An arginine on an exposed loop stands out at this site, with several side chains of the starting binder gathered around it. It belongs to a putative pterin-4-alpha-carbinolamine dehydratase, the target of a 78-residue minibinder. Every structure and every effect on binding described here is inferred by computation rather than observed.

Target sequence: MLPREPFKNIEEIKEELRSKGLRGWRITRGKVRSIVKRYRFKDFVEAVNFIERVKDIAEEMEHHPDICIFNYNNVKVSLTTHDAGGITQWDIELALRIEELYRSIKTSPKP

Starting binder: QIILDSGYDYDEYYDIYDTIVDSESFKEKPLGEFEEDGKTYYVEYASLEENGVKTIFIIIADEDDNLVYIRKIAQIEQ

Predicted complex (target, then binder):
């Protein structure tokens, strides 16, 4: 079982992101911190398909992100554990699964 | 609006930012913050090192890490 206690500080979160290979994930500066990453896709269809796949992961984990699509092909994912008041290992695990999904999409042949 | 006066389109701007934050040598230090129209913005000094060259940027983002401004201000060979 993953711990539900939030990370104590931004340095611990940075260490966890780096040790897990979660490059490009940023830590927000609000009172309740989140980890965020922006993904860009070929078109709107691919962006929506990505969101649909993230939904499946989130439902399976019973842990849900904030997701925003903008500029038609950009998806921003934001993760935090609201009832814990911060970022937990559950957010890291969800980020890892989202990264694995993204890599599987990027292995498709290019024109 | 200030971000776009340099002729960058939205995707080019974020491509630069994504490259920087994805680098293993990326480091950042807060410089300050300011408020405009009830929204807080954070100013950061950032650096990365590649091939013996240290590049320094000024970055401005909002509290959700939405990028507002990025500019290279120095390169230092070491």
């Amino acid at each position: 079982m993953l711990p539900r206690e939030p990370f104590k500080n931004i340095e611990e979160i940075k260490e966890e992101l780096r040790s897990k290979g979660l490059r490009g994930w940023r830590i927000t500066r609000g009172k309740v911190r989140s980890i965020v990453k922006r993904y860009r896709f070929k078109d709107f269809v691919e962006a929506v398909n990505f969101i649909e796949r993230v939904k499946d992961i989130a439902e399976e984990m019973e842990h849900h992100p904030d997701i925003c699509i903008f500029n038609y092909n950009n998806v921003k994912v934001s993760l935090t554990t609201h009832d814990a008041g911060g970022i937990t290992q559950w957010d890291i695990e969800l980020a890892l699964r989202i990264e694995e999904l993204y890599r599987s999409i990027k292995t498709s042949p290019k024109p | 609006q200030i971000i776009l006066d340099s002729g960058y389109d939205y995707d080019e701007y974020y491509d630069i930012y994504d490259t920087i934050v994805d680098s293993e040598s990326f480091k950042e230090k807060p410089l300050g913050e300011f408020e405009e129209d009830g929204k807080t913005y954070y100013v950061e000094y950032a650096s990365l090192e590649e091939n013996g060259v240290k590049t320094i940027f000024i970055i401005i983002a909002d509290e959700d890490d939405n990028l507002v401004y990025i500019r290279k201000i120095a390169q230092i060979e070491q």

That arginine is the target's Arg26, and its neighbors Arg23, Arg29, Arg38, Arg40 and Lys76 make the surface strongly positive. The binder meets them with its first helix, its loops and its strands. Each trial edits the incumbent, the best design so far, and is compared with it.

## Trial 1: positions 14, 63 and 66

The predicted effect of Tyr14 to Trp, Glu63 to His and Asn66 to Gln is weaker binding. In the incumbent, helical Tyr14 lies against the target's Arg38, while loop residues Glu63 and Asn66 hydrogen-bond to its Arg29 backbone and Lys76, respectively. The variant cannot be placed reliably, so its contacts are unknown.

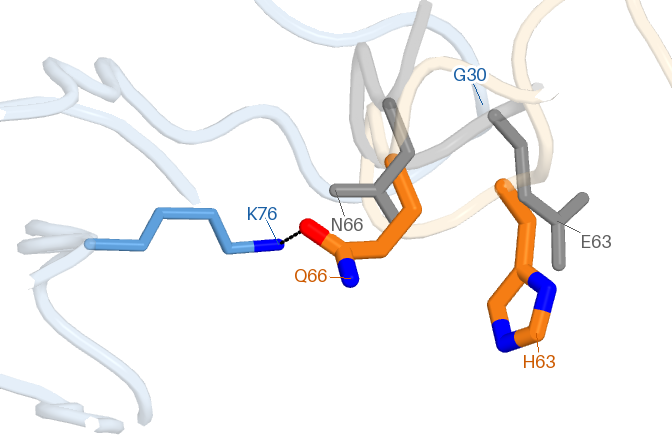
Glu63 to His and Asn66 to Gln near Gly30 and Lys76, with old side chains gray, new ones orange and target residues blue. Here and below, any dashes link polar atoms that lie close in one sampled model; only those that persist from model to model count as bonds in the text.

## Trial 2: positions 18 and 26

With Asp18 to Tyr and Phe26 to Trp, the binder is predicted to hold the target less firmly. Helical Asp18 forms a salt bridge with the target's Arg38, which neutral tyrosine cannot do, and the binder's loop residue Phe26 only grazes the target's Arg26. Losing the charge pair may matter, but the variant's position is uncertain.

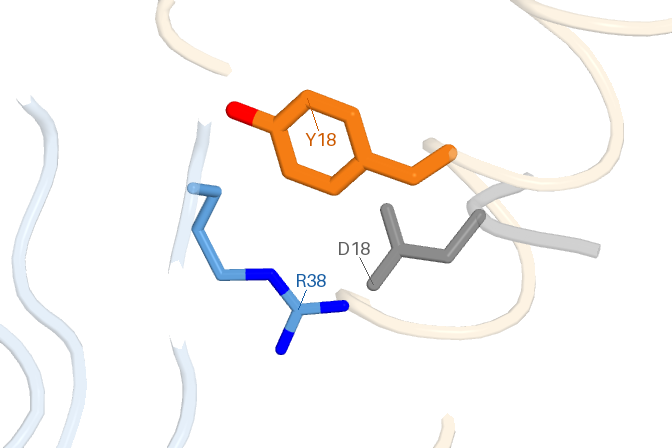
Asp18 to Tyr beside the target's Arg38.

## Trial 3: positions 14, 17 and 64

For Tyr14 to Ile, Tyr17 to Phe and Asp64 to Tyr, predicted affinity is similar to the incumbent's. Ile14 still rests against the target's Arg38, and Phe17 replaces a hydrogen bond to its Arg26 with packing. Position 64 bonds to the target's Lys76 through its backbone, which may explain why a very different side chain is tolerated. The edits are not kept.

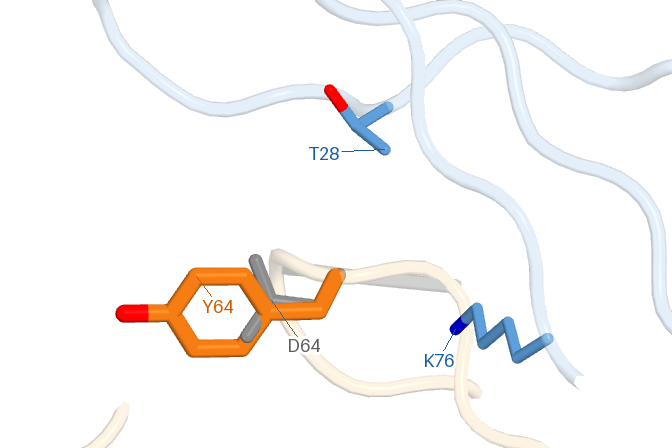
Asp64 to Tyr near the target's Thr28 and Lys76.

## Trial 4: positions 11 and 28

If we introduce Asp11 to Asn and Glu28 to Gln, we expect looser binding. Asp11, on the helix, pairs with the target's Arg40, and Glu28, on the first strand, with its Arg26. Amides keep roughly the same shapes but lack the charge, a plausible cost, though no dependable model of this complex emerges.

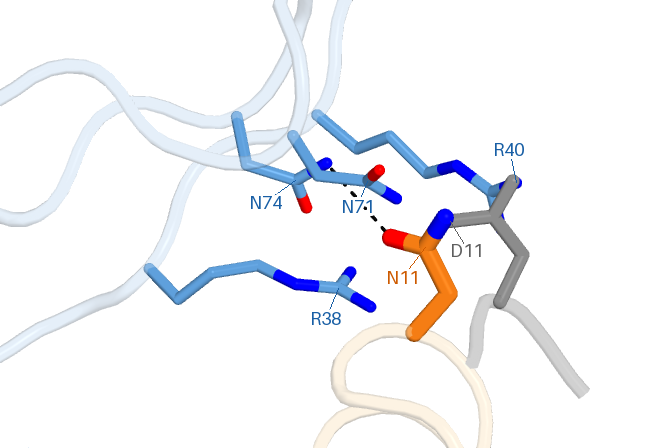
Asp11 to Asn with the target's Arg38, Arg40, Asn71 and Asn74.

## Trial 5: positions 11, 15 and 28

The computed effect of Asp11 to Asn, Asp15 to Gly and Glu28 to Leu is neither stronger nor weaker binding. This removes the same acids as trial 4, plus another partner of the target's Arg40. The incumbent's contacts do not explain the tie, and the variant's placement is doubtful. It is not kept, but it cautions against blaming trial 4 on charge alone.

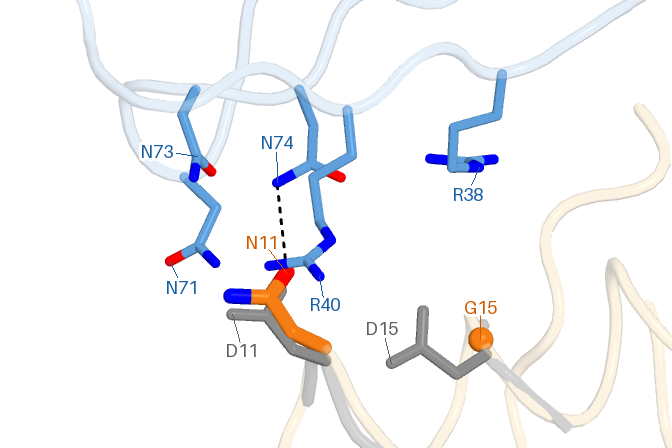
Asp11 to Asn and Asp15 to Gly near the target's Arg38, Arg40 and Asn71.

## Trial 6: positions 10, 24 and 42

With Tyr10 to Glu, Glu24 to Ala and Tyr42 to Glu, the binder is expected to grip less firmly. Helical Tyr10 leans on the target's Phe70 and Asn71, loop residue Glu24 pairs with its Arg23, and Tyr42, on the second strand, covers its Arg29. Extra acid may not make up for lost rings, although the new arrangement is unresolved.

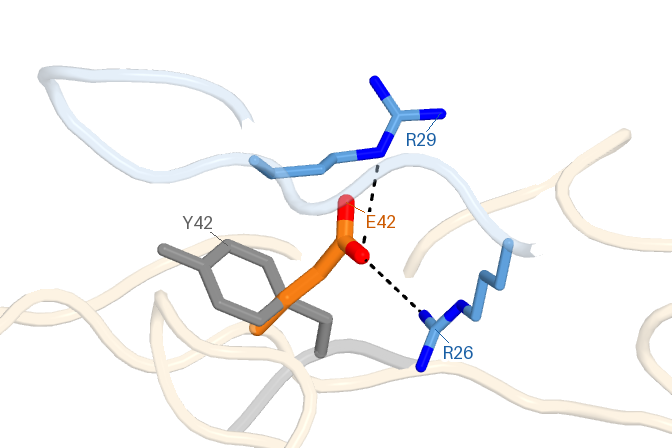
Tyr42 to Glu near the target's Arg26 and Arg29.

## Trial 7: positions 18, 26 and 42

For Asp18 to Tyr, Phe26 to Glu and Tyr42 to Trp, computed affinity is lower. As in trial 2, the acid facing the target's Arg38 is gone and the variant has no trustworthy placement. That makes Asp18 to Tyr a suspect, though other edits accompany it both times.

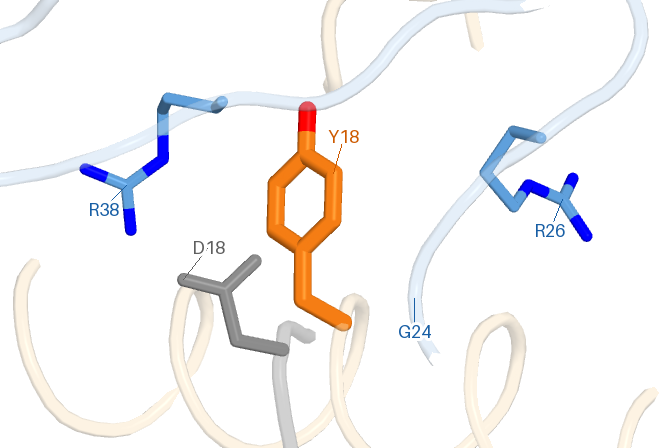
Asp18 to Tyr, overlaid on the incumbent's pose, with the target's Gly24, Arg26 and Arg38.

## Trial 8: positions 10, 23 and 42

If we introduce Tyr10 to Phe, Ser23 to Tyr and Tyr42 to Arg, the prediction is looser binding. Phe10 retains a ring, and the binder's loop residue Ser23 has no lasting contact to lose. Arg42 would put positive charge beside the target's Arg29, so repulsion is possible, but the model is too uncertain to show it.

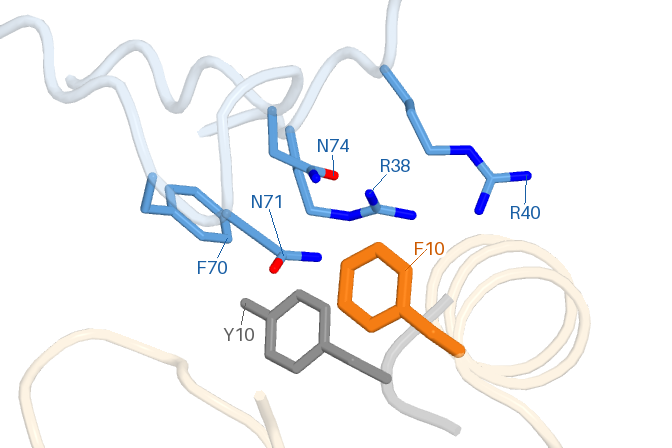
Tyr10 to Phe, overlaid on the incumbent's pose, near the target's Arg40, Phe70 and Asn71.

## Trial 9: positions 22, 59 and 65

The predicted effect of Asp22 to Glu, Ile59 to Met and Asp65 to Met is much stronger binding. On the helix, Asp22 hydrogen-bonds to the target's Gly24 backbone, whereas the longer Glu22 reaches a salt bridge with its Lys37. In a loop, Met65 gives up a salt bridge with the target's Arg26 but nestles against that residue, Thr28 and Val36, where a flexible nonpolar chain suits the carbon-rich surface. Met59, on the third strand, only brushes Arg26.

The binder's Val21 also gains a backbone hydrogen bond with the target's Gly24, and its Phe26 settles against the target's Arg26. No single edit can take the credit, and all three pass into the new incumbent.

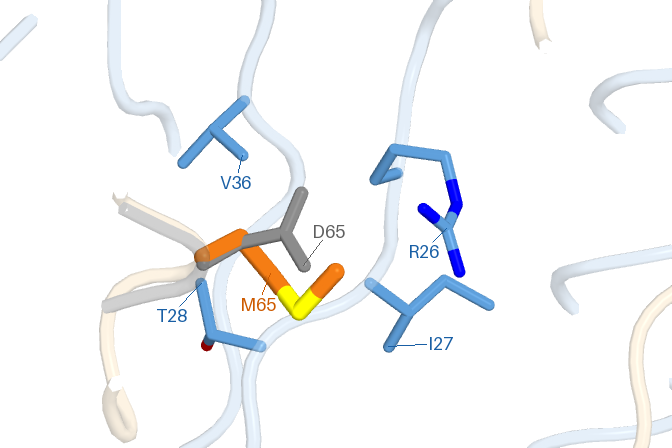
Asp65 to Met with the target's Arg26, Ile27, Thr28 and Val36.

## Trial 10: positions 26, 42 and 63

With Phe26 to Leu, Tyr42 to Asn and Glu63 to Arg, the binder is predicted to hold far less firmly. Leu26 loses the ring's contact with the target's Arg26. Asn42 and Arg63 still touch the target's Arg29, but offer it a smaller surface and a like charge, respectively. The binder's Glu28 also loses the salt bridge it makes with the target's Lys14 in the incumbent. Any of these could contribute.

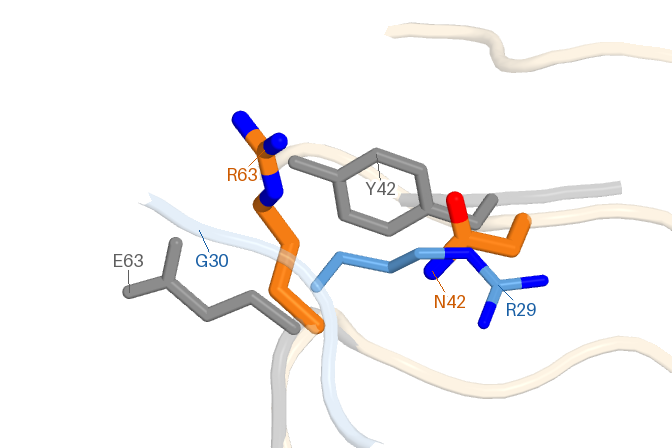
Glu63 to Arg and Tyr42 to Asn near the target's Arg29 and Gly30.

## Trial 11: positions 11 and 30

For Asp11 to Glu and Pro30 to Asp, predicted affinity is lower. Glu11 keeps the salt bridge to the target's Arg40 but loses a backbone hydrogen bond to it. On the first strand, Pro30 only skims the target's Arg29, whereas Asp30 pairs with it and with Lys14. However, the binder's Val21 leaves the target's Gly24 and its Phe26 leaves Arg26, losses that may outweigh the added charge pairs.

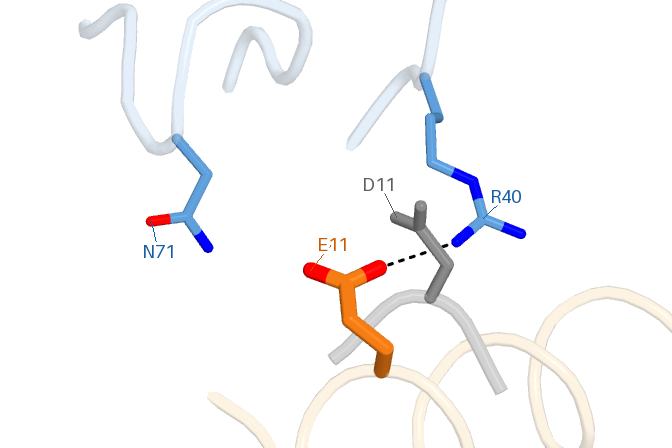
Asp11 to Glu beside the target's Arg40 and Asn71.

## Trial 12: positions 30 and 61

If we introduce Pro30 to Asp and Ala61 to Val, we expect tighter binding. Asp30 again forms a salt bridge with the target's Arg29, which Val61, on the third strand, now lightly touches. The binder's Met65 extends its packing to the target's Ile27. This time the contacts of Val21 and Phe26 survive, which may explain the contrast with trial 11. Both edits join the incumbent.

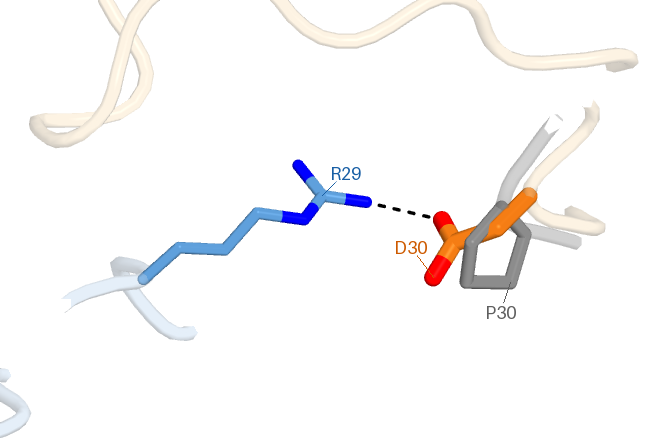
Pro30 to Asp beside the target's Arg29.

## Trial 13: positions 21, 44 and 75

The expected effect of Val21 to Asn, Glu44 to Tyr and Gln75 to Glu is much weaker binding. Helical Val21 fits against the target's Gly24 and Arg26, and Glu44, on the second strand, bridges its Arg26 and Arg29. Gln75 makes no regular contact. Turning a packing residue polar and removing a central acid could both hurt, though the variant cannot be positioned with confidence.

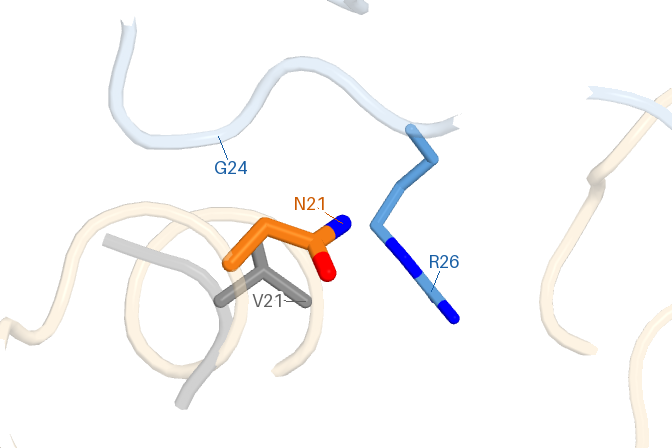
Val21 to Asn, overlaid on the incumbent's pose, with the target's Gly24 and Arg26.

## Trial 14: positions 24 and 26

With Glu24 to Val and Phe26 to Tyr, the modelled binder holds less firmly. Val24 still touches the target's Arg23 but cannot form the salt bridge. Tyr26 makes only glancing contact with the target's Arg26, and the binder's Val21 stops packing there too. Even an added hydroxyl may disturb this spot, though the lost charge is an equally plausible cause.

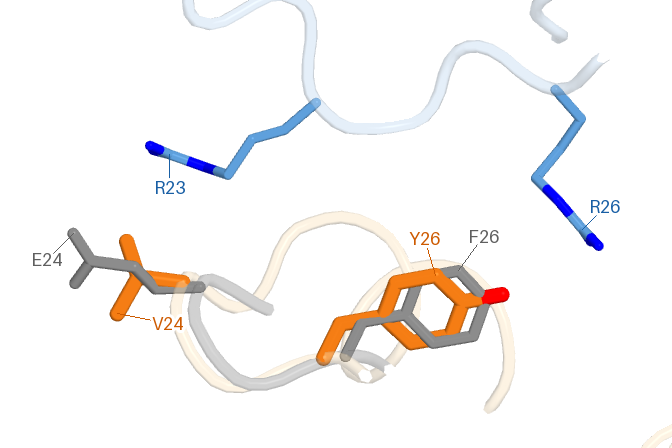
Glu24 to Val and Phe26 to Tyr with the target's Arg23 and Arg26.

## Trial 15: positions 22 and 44

For Glu22 to Lys and Glu44 to Gln, expected affinity is lower. Lys22 cannot pair with the target's Lys37 and hardly reaches the surface. Gln44 keeps only a hydrogen bond to the target's Arg26, in place of salt bridges to Arg26 and Arg29. The binder's Glu28 picks up both arginines, apparently without making good the loss.

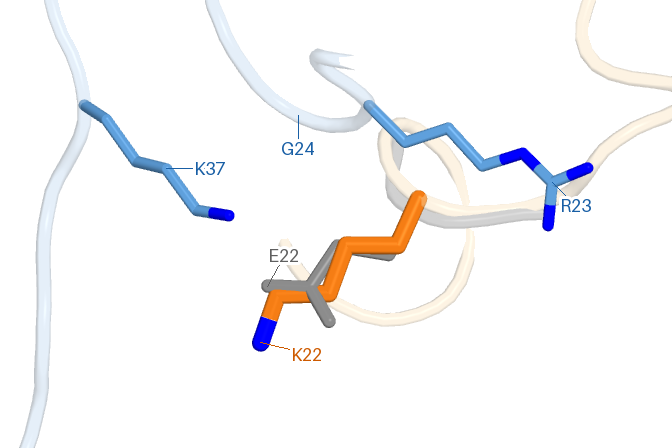
Glu22 to Lys near the target's Arg23, Gly24 and Lys37.

## Trial 16: positions 15 and 66

If we introduce Asp15 to Asn and Asn66 to His, the prediction is looser binding. His66 preserves the hydrogen bond to the target's Lys76, while Asn15 reduces a salt bridge with its Arg40 to a hydrogen bond. The lost charge is the visible difference, but trial 5 removes it without a predicted penalty, so its importance may depend on context.

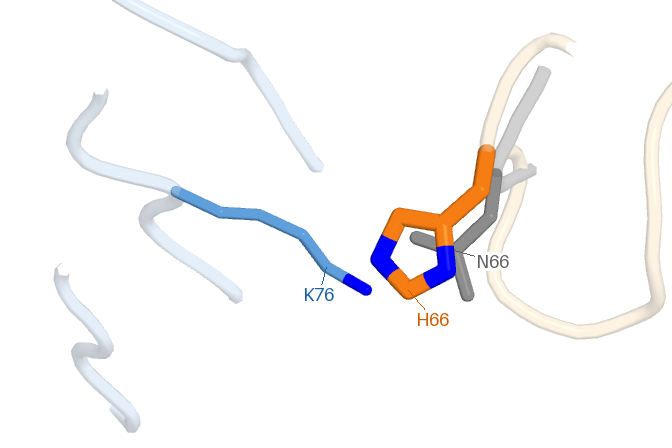
Asn66 to His beside the target's Lys76.

## Trial 17: positions 21, 22 and 61

The predicted effect of Val21 to Leu, Glu22 to Asp and Val61 to Ile is much weaker binding. Leu21 still packs but loses the backbone hydrogen bond to the target's Gly24, Asp22 no longer reaches its Lys37, and Ile61 grazes its Arg26 instead of Arg29. The binder's Phe26, Glu63 and Met65 also lose contacts. Each edit changes just one carbon unit, which suggests that the fit here is sensitive to length.

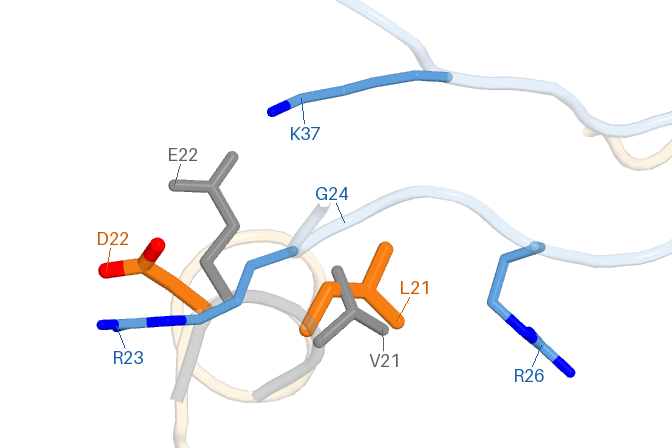
Val21 to Leu and Glu22 to Asp with the target's Arg23, Gly24, Arg26 and Lys37.

## Trial 18: positions 39, 70 and 74

With Lys39 to Ile, Ile70 to Val and Ala74 to Glu, the binder is predicted to hold more firmly. None of these strand positions touches the target consistently, before or after, so contacts do not explain the gain. A more negative overall charge or a steadier sheet might. All three edits are carried forward.

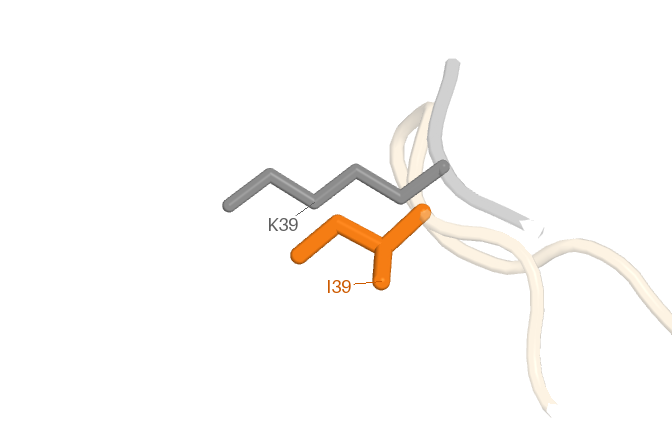
Lys39 to Ile, with no target residue close enough to draw.

## Trial 19: positions 11 and 23

For Asp11 to Glu and Ser23 to Ala, computed affinity is similar. Glu11 gives up the salt bridge to the target's Arg40 for marginal contact, and the binder's position 23 stays clear of the interface. That bridge seems dispensable here, perhaps because Asp15 also serves Arg40. The incumbent stays.

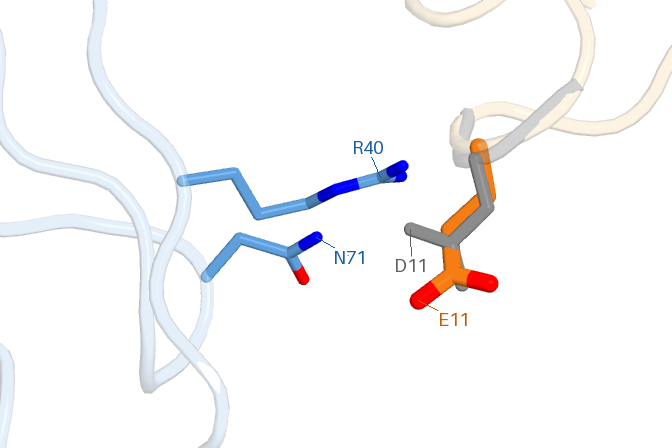
Asp11 to Glu near the target's Arg40 and Asn71.

## What this target wants

The best design is the one from trial 18, which combines the edits of trials 9, 12 and 18. It has a confidently modelled interface and is predicted to bind far more strongly than the start.

Final binder: QIILDSGYDYDEYYDIYDTIVESESFKEKDLGEFEEDGITYYVEYASLEENGVKTIFIMIVDEDMNLVYVRKIEQIEQ

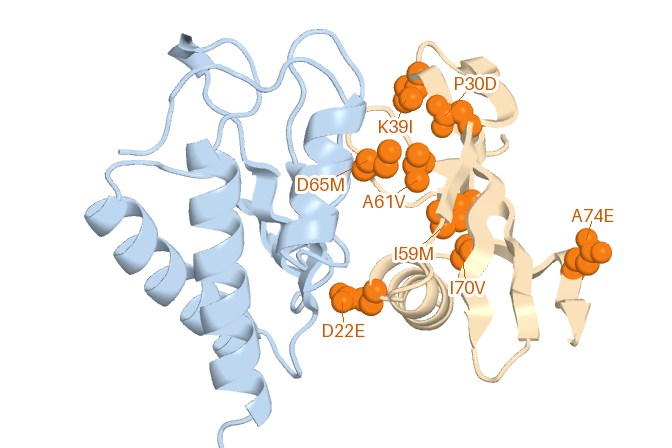
The final complex, with the target pale blue, the binder pale orange and side chains changed from the start as orange spheres.

The predictions favor close packing around the target's Arg26 loop, supported by well-placed acids. On the binder, that means compact Val21, aromatic Phe26 and flexible Met65, which also reaches the target's Ile27, Thr28 and Val36. The binder's Glu44 spans Arg26 and Arg29, with Asp30, Tyr42 and Glu63 also meeting Arg29. Further acids pair the binder's Glu22 with the target's Lys37, Glu24 with Arg23, Asp18 with Arg38 and Asp15 with Arg40, while Asn66 offers a polar partner to Lys76. Binder positions 11, 14, 17 and 64 appear more tolerant.

Because edits come in groups, these preferences remain inferences. The predictions argue against positive side chains at binder positions 22, 42 and 63, against shortening Glu22 or neutralizing Glu44, and against gaining salt bridges at the cost of the fit around the target's Gly24 and Arg26.